The target is DNA-directed RNA polymerase subunit M from Acidianus, or possibly one domain of it.

Target sequence: MTNKKEKRTAIITQSDFLYGICVFRGQFLEHLFLDKNKDKLINSFKTSSIYNEVNTFDEDPLLKSICQNILDKLSQKINKIKS

Starting antibody Fv, numbered sequentially along each chain: VH: EVQLVQSGAEVKKPGASVKVSCKASGYTFTEYKIYWVRQAPGQGLEWIGEIDIFKDKKNFNEKFKSRATLTVDTSTSTAYLELSSLRSEDTAVYYCARGNGFTYWGQGTLVTVSS VL: DIQMTQSPSSLSASVGDRVTITCKASQNVGSYLAWFQQKPGKAPKGLIRSASNLLSGVPSRFSGSGSGTDFTLTISSLQPEDFATYYCQQHDDTPYTFGQGTKVEIK

None of these binders has been made or assayed, so the structures and binding effects are all predictions.

## Trial 1: Heavy 32 and 54, light 30

Heavy Y32S, heavy F54I and light G30S together are predicted to be strongly deleterious relative to the starting design, our reference until something improves on it. Heavy F54, in CDR-H2, lies against target I42, F45, K46 and Y51, all helical, and F57 in the following loop. Isoleucine reaches only F57. In CDR-H1, heavy S32 trades the tyrosine's contact with target F57 for a hydrogen bond to target E59, while light S30 bonds to target T2. The new polar contacts probably cannot repay the lost aromatic packing.

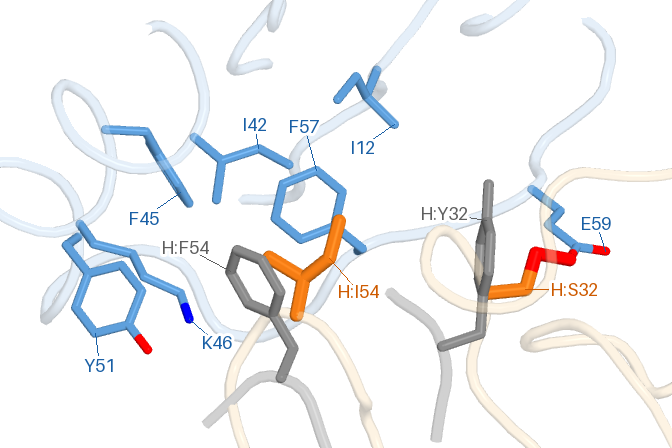
Heavy F54I and Y32S near target F45, Y51, F57 and E59, with old side chains gray, new ones orange and target residues blue. Each close-up shows one of several predicted models, with close polar atoms joined by dashes; the description keeps to bonds found in a majority of the models.

## Trial 2: Heavy 52 and 54, light 32

Heavy D52F, heavy F54Y and light Y32L are predicted to diminish binding sharply. In the reference, heavy D52 rests on target T56, and light Y32, in CDR-L1, lies along target K7 and hydrogen-bonds to its backbone. The variant cannot be placed reliably on the target, so there are no new contacts to explain the loss.

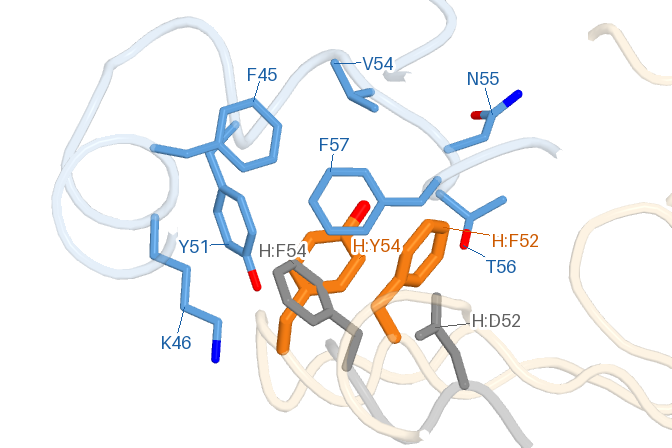
Heavy F54Y and D52F with target F45, Y51, T56 and F57.

## Trial 3: Heavy 55, light 28 and 54

The combination of heavy K55H, light N28Q and light L54Y is predicted to be deleterious. Histidine keeps the lysine's hydrogen bonds to the backbone of target Y51 and V54, and its packing against target Y51 and N55. Both light positions only graze the target, before and after. The contacts do not account for this result.

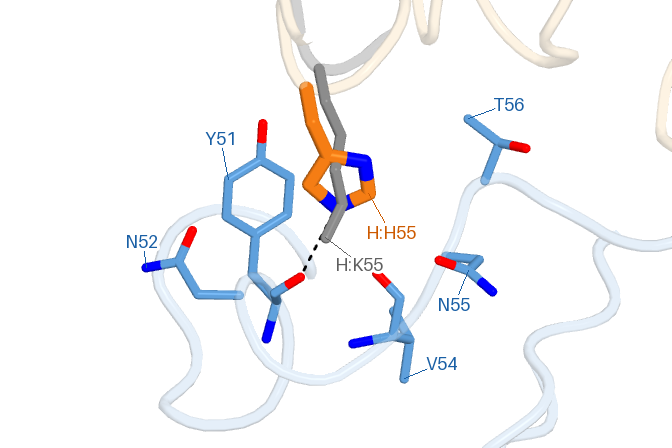
Heavy K55H beside target Y51, V54 and N55.

## Trial 4: Heavy 98, light 49 and 92

Heavy R98S, light R49T and light D92Y are predicted to diminish binding greatly. Each replacement removes charge pairing: heavy R98 with target E59, the framework residue light R49 with target D58, and light D92 with target K4 and K7. Light T49 and Y92 still touch the target, and heavy N100 gains a hydrogen bond to target D58, but this seems poor compensation on such charged loops.

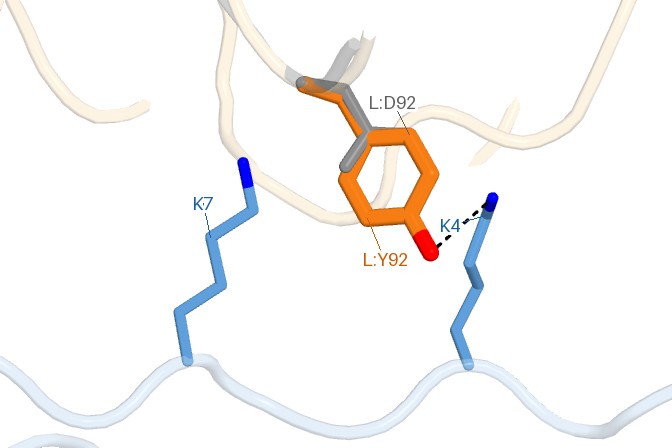
Light D92Y with target K4 and K7.

## Trial 5: Heavy 98

On its own, heavy R98K is predicted to boost binding, and it becomes the reference. Lysine preserves the salt bridge from the base of CDR-H3 to target E59. The backbone of neighbouring heavy G99 now bonds to that glutamate too, and light N28 settles against target K4. The slimmer cation may let the acidic loop approach CDR-H3 more comfortably.

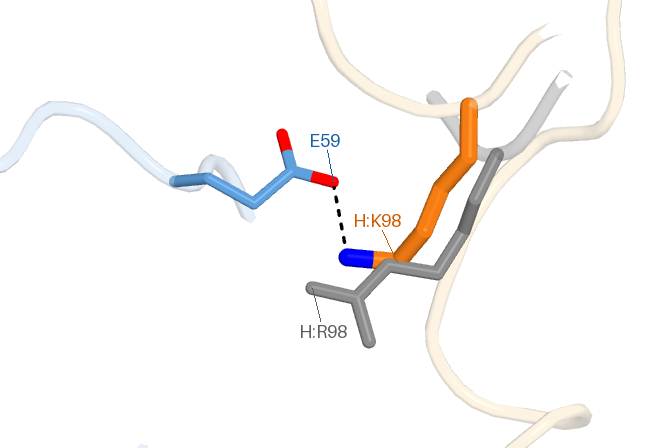
Heavy R98K with target E59.

## Trial 6: Heavy 55

Heavy K55Y is predicted to be deleterious. Tyrosine retains the hydrogen bond to the backbone of target Y51 but loses the one to V54. It also leans on target T56, which heavy D52 no longer contacts. A flexible amine probably serves these backbone carbonyls better than a hydroxyl on a rigid ring.

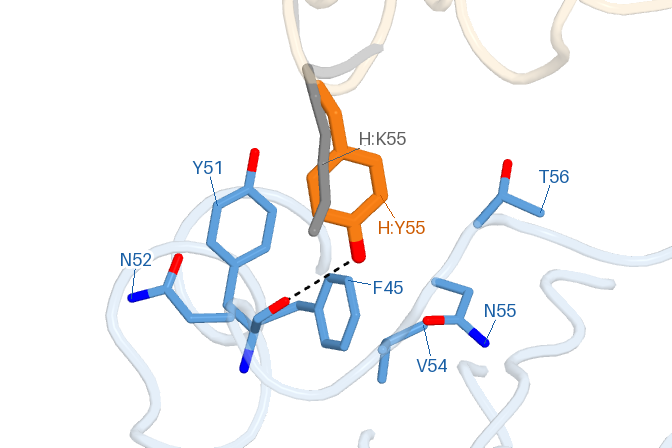
Heavy K55Y near target Y51, V54 and T56.

## Trial 7: Heavy 31 and 52, light 49

Together, heavy E31D, heavy D52G and light R49Y are predicted to be highly deleterious. Heavy D31 keeps the salt bridge to target K38 but no longer reaches target I12, and heavy G52 gives up the contact with target T56. Light Y49 engages target D60, P61 and L62 at the price of the salt bridge to D58. Any of these losses could contribute.

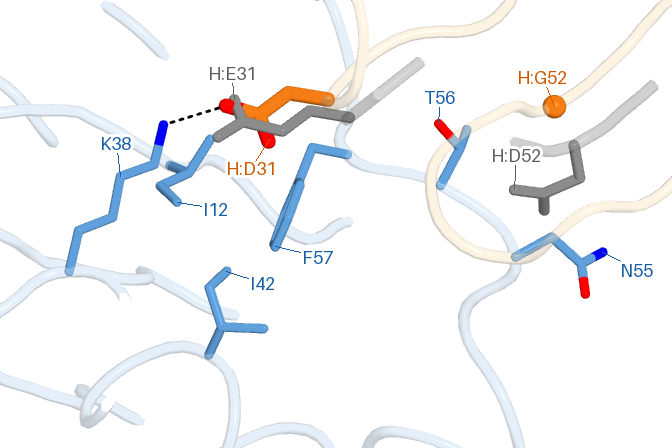
Heavy E31D and D52G with target I12, K38, T56 and F57.

## Trial 8: Heavy 32 and 54, light 92

Heavy Y32F, heavy F54V and light D92Y are predicted to diminish binding severely. In the reference, heavy Y32 covers target F57, D58 and E59, heavy F54 occupies the helical patch, and light D92 pairs with target K4 and K7. No dependable complex emerges for the variant. Valine's short reach and the missing carboxylate are plausible causes, though neither is tested separately.

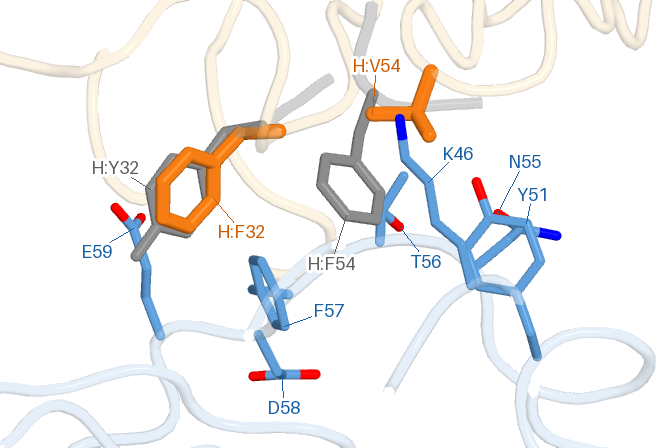
Heavy F54V and Y32F among target Y51, F57, D58 and E59.

## Trial 9: Heavy 102, light 91 and 92

Heavy F102M, light H91S and light D92L are predicted to be beneficial, and all pass into the reference. Heavy M102 only brushes target E59, where phenylalanine had no lasting contact, but the heavy G101 backbone and heavy T103 now hydrogen-bond to that glutamate in place of heavy G99. In CDR-L3, light S91 gains a backbone hydrogen bond to target K4, whereas histidine merely grazed K7.

Light L92 forfeits the salt bridges to target K4 and K7, so they are dispensable in this setting. The gain may come from CDR-H3 rearranging around target E59, but no single replacement can be credited.

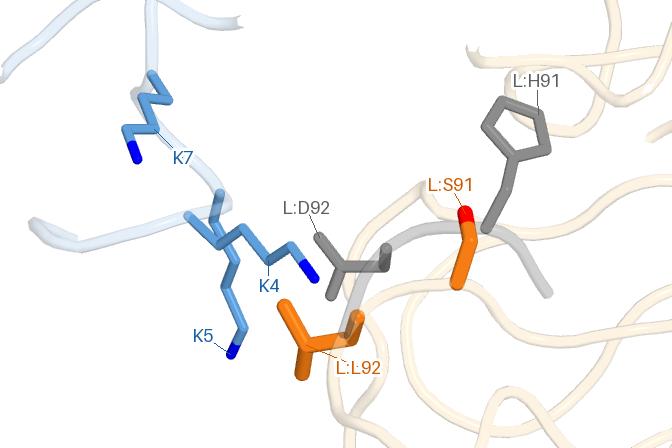
Light D92L and H91S with target K4, K5 and K7.

## Trial 10: Heavy 54

Made alone, heavy F54L is predicted to diminish binding. Leucine holds on to target K46 and F57 and adds T56, but lets go of I42, F45 and Y51. Hydrogen bonds to target T56 from heavy D52 and N100 also disappear, although heavy E31 gains one. In this background, the broad phenyl ring appears to cover the helical patch better.

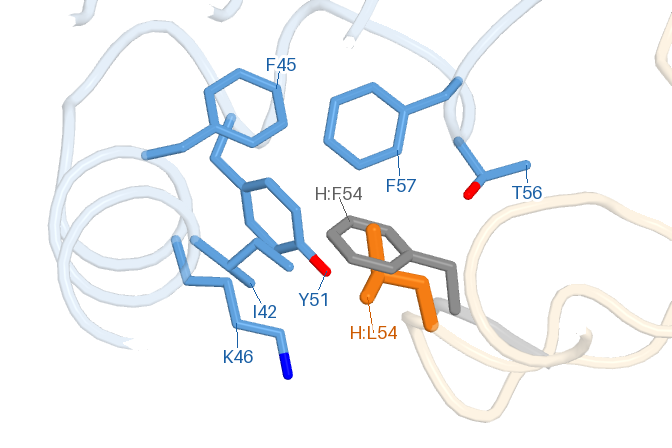
Heavy F54L against target I42, F45, K46, Y51 and F57.

## Trial 11: Heavy 52, 98 and 101

Heavy D52S, K98R and G101L are predicted to be strongly deleterious. In the reference, heavy D52 hydrogen-bonds to target T56, while heavy K98 skims target E59 and the heavy G101 backbone bonds to it. The variant's placement is too uncertain to read. It reverses the replacement from trial 5, and leucine may disturb a turn that relies on glycine, but that is conjecture.

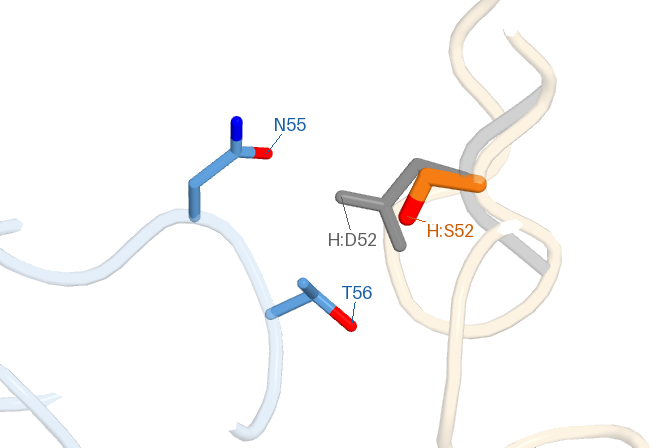
Heavy D52S beside target N55 and T56.

## Trial 12: Heavy 52 and 54, light 92

Heavy D52Y, heavy F54L and light L92D are predicted to boost binding, giving a new reference. Heavy Y52 exchanges the aspartate's hydrogen bond for packing across target N55 and T56. Heavy L54 lacks the phenylalanine's contacts with target I42 and F45, but this time it keeps target Y51 and adds a backbone hydrogen bond to it. Light D92 recovers its salt bridge to target K4 and its backbone bond to K7, while heavy K55 loses its bonds to the target backbone.

Since heavy F54L alone is unfavorable, its partners either outweigh its cost or change how it sits.

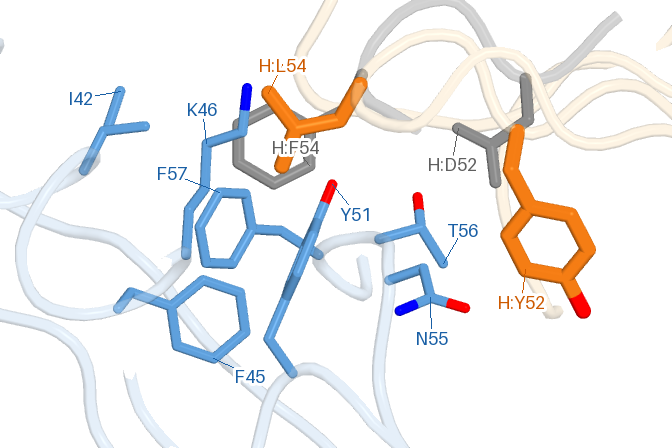
Heavy F54L and D52Y with target K46, Y51, N55, T56 and F57.

## Trial 13: Light 32

The single replacement light Y32F is predicted to diminish binding sharply. The tyrosine rests against target K7 and hydrogen-bonds to its backbone. Phenylalanine lacks only the hydroxyl, yet the variant has no trustworthy bound arrangement. The likely inference is that this hydroxyl helps anchor the target's N-terminal loop.

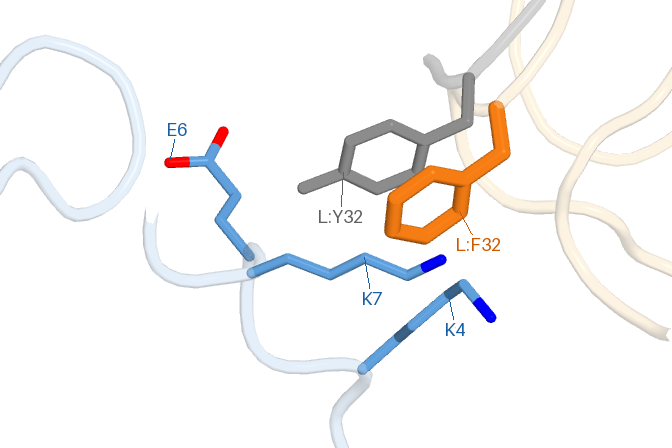
Light Y32F, overlaid on the reference pose, with target K4, E6 and K7.

## Trial 14: Heavy 32, light 30 and 92

Combining heavy Y32W, light G30Y and light D92T is predicted to be highly deleterious. With no reliable model of this complex, we can only reason from the reference. Tryptophan may crowd target F57 through E59, tyrosine adds bulk where light G30 skirts target K4, and threonine cannot form the aspartate's salt bridge to that lysine.

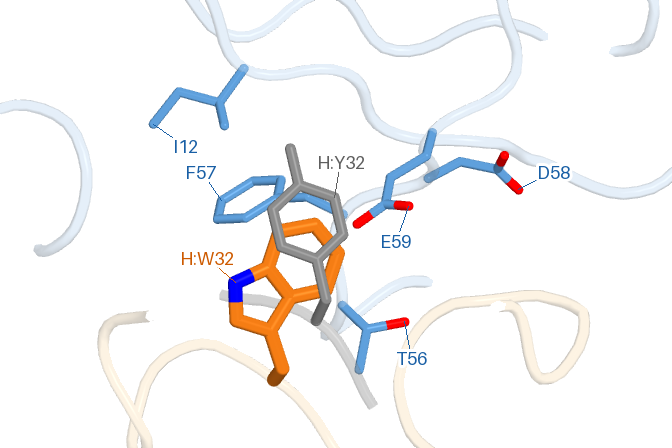
Heavy Y32W near target F57, D58 and E59.

## Trial 15: Heavy 31, light 29 and 92

Heavy E31S, light V29I and light D92F are predicted to diminish binding greatly. Again the bound geometry is unresolved. Light V29 is peripheral, so suspicion falls on the lost acids: heavy E31 pairs with target K38 and lies against I12 and F57, while light D92 pairs with target K4.

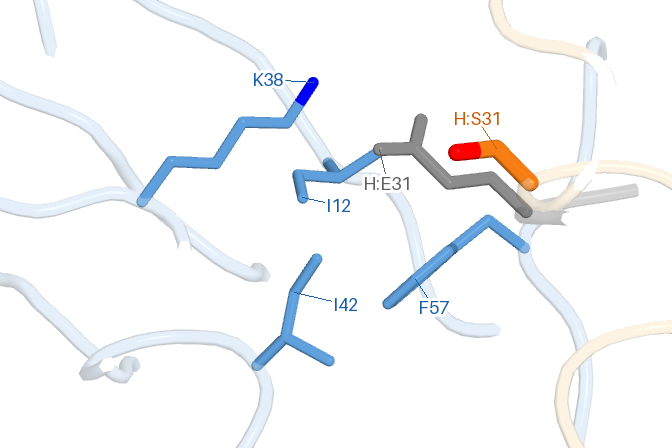
Heavy E31S, overlaid on the reference pose, with target I12, K38 and F57.

## Trial 16: Heavy 55, 99 and 100

Heavy K55T, G99D and N100L are predicted to be strongly deleterious. Heavy T55 stays against target Y51 and N55, but heavy D99 brings a negative charge close to target D58, and heavy L100 loses the asparagine's hydrogen bond to it. Target E59 loses its bonds to heavy N100, G101 and T103, turning instead to heavy Y32 and K98. Charge repulsion and a disrupted CDR-H3 network are the probable costs.

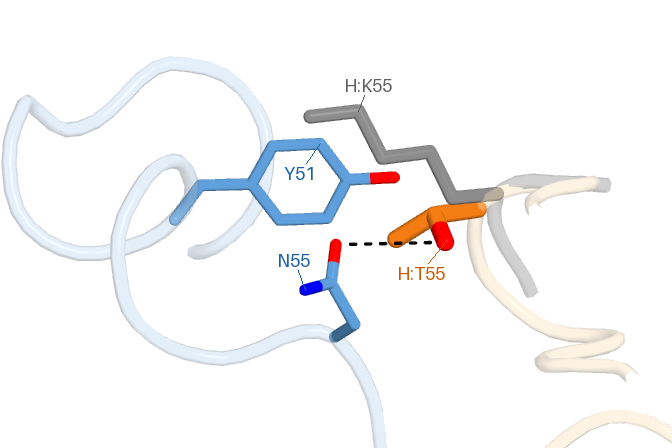
Heavy K55T with target Y51 and N55.

## Trial 17: Heavy 100

Heavy N100S is predicted to be neutral, and the reference stands. Serine drops the asparagine's contacts with target D58 but keeps the backbone hydrogen bond to target E59. This suggests that the side-chain amide contributes little here.

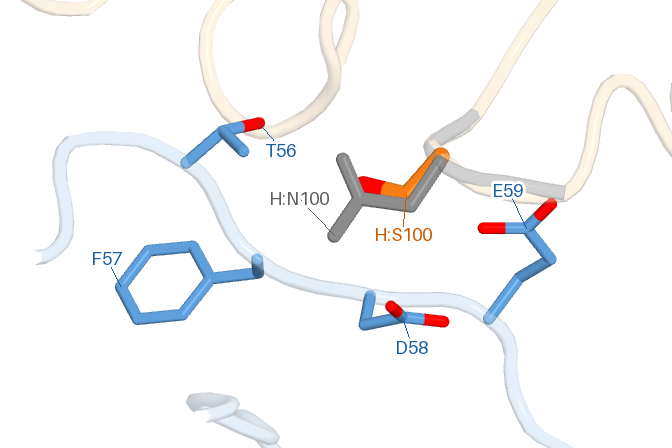
Heavy N100S beside target D58 and E59.

## The resulting design

The best design is that of trial 12, which is predicted to bind far better than the start and has a confidently modelled interface. It carries heavy D52Y, F54L, R98K and F102M, along with light H91S.

Its sequence: VH: EVQLVQSGAEVKKPGASVKVSCKASGYTFTEYKIYWVRQAPGQGLEWIGEIYILKDKKNFNEKFKSRATLTVDTSTSTAYLELSSLRSEDTAVYYCAKGNGMTYWGQGTLVTVSS VL: DIQMTQSPSSLSASVGDRVTITCKASQNVGSYLAWFQQKPGKAPKGLIRSASNLLSGVPSRFSGSGSGTDFTLTISSLQPEDFATYYCQQSDDTPYTFGQGTKVEIK

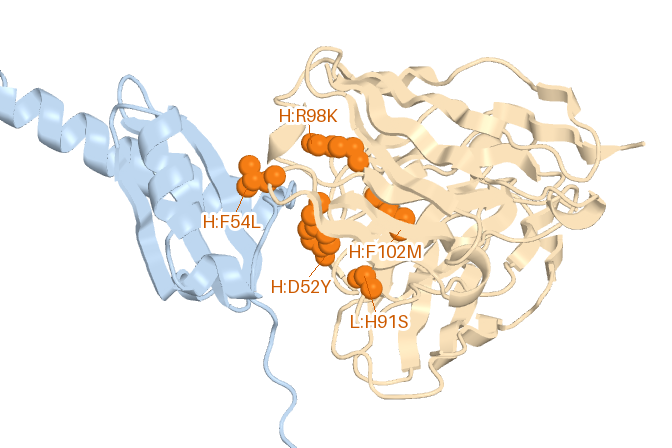
The whole final complex, with the target pale blue, the binder pale orange and side chains that differ from the start as orange spheres.

## What this target wants

Around target D58, E59 and D60, the predictions favor cations and hydrogen-bond donors: lysine over arginine at heavy 98, and a CDR-H3 that presents the backbone of heavy N100 and G101, together with heavy T103, to target E59. Light R49 supplies salt bridges to this acidic stretch. Heavy 100 tolerates serine, whereas an acid at heavy 99 or bulk at heavy 101 looks risky, though each appears only in combination.

On the helical patch and adjoining loop, they favor a sizeable hydrophobic residue at heavy 54, either phenylalanine or leucine accompanied by heavy Y52 and light D92. Lysine is preferred to tyrosine at heavy 55. Heavy E31 and Y32 provide the charge for target K38 and the packing around target F57, and every combination that alters them fares much worse.

At the target's basic N-terminal loop, the clearest predicted need is light Y32 with its hydroxyl. Aspartate at light 92 complements target K4, although leucine is accommodated in one beneficial combination. Overall, the predictions argue against stripping several salt bridges or aromatic contacts at once, and for judging each replacement together with its neighbours.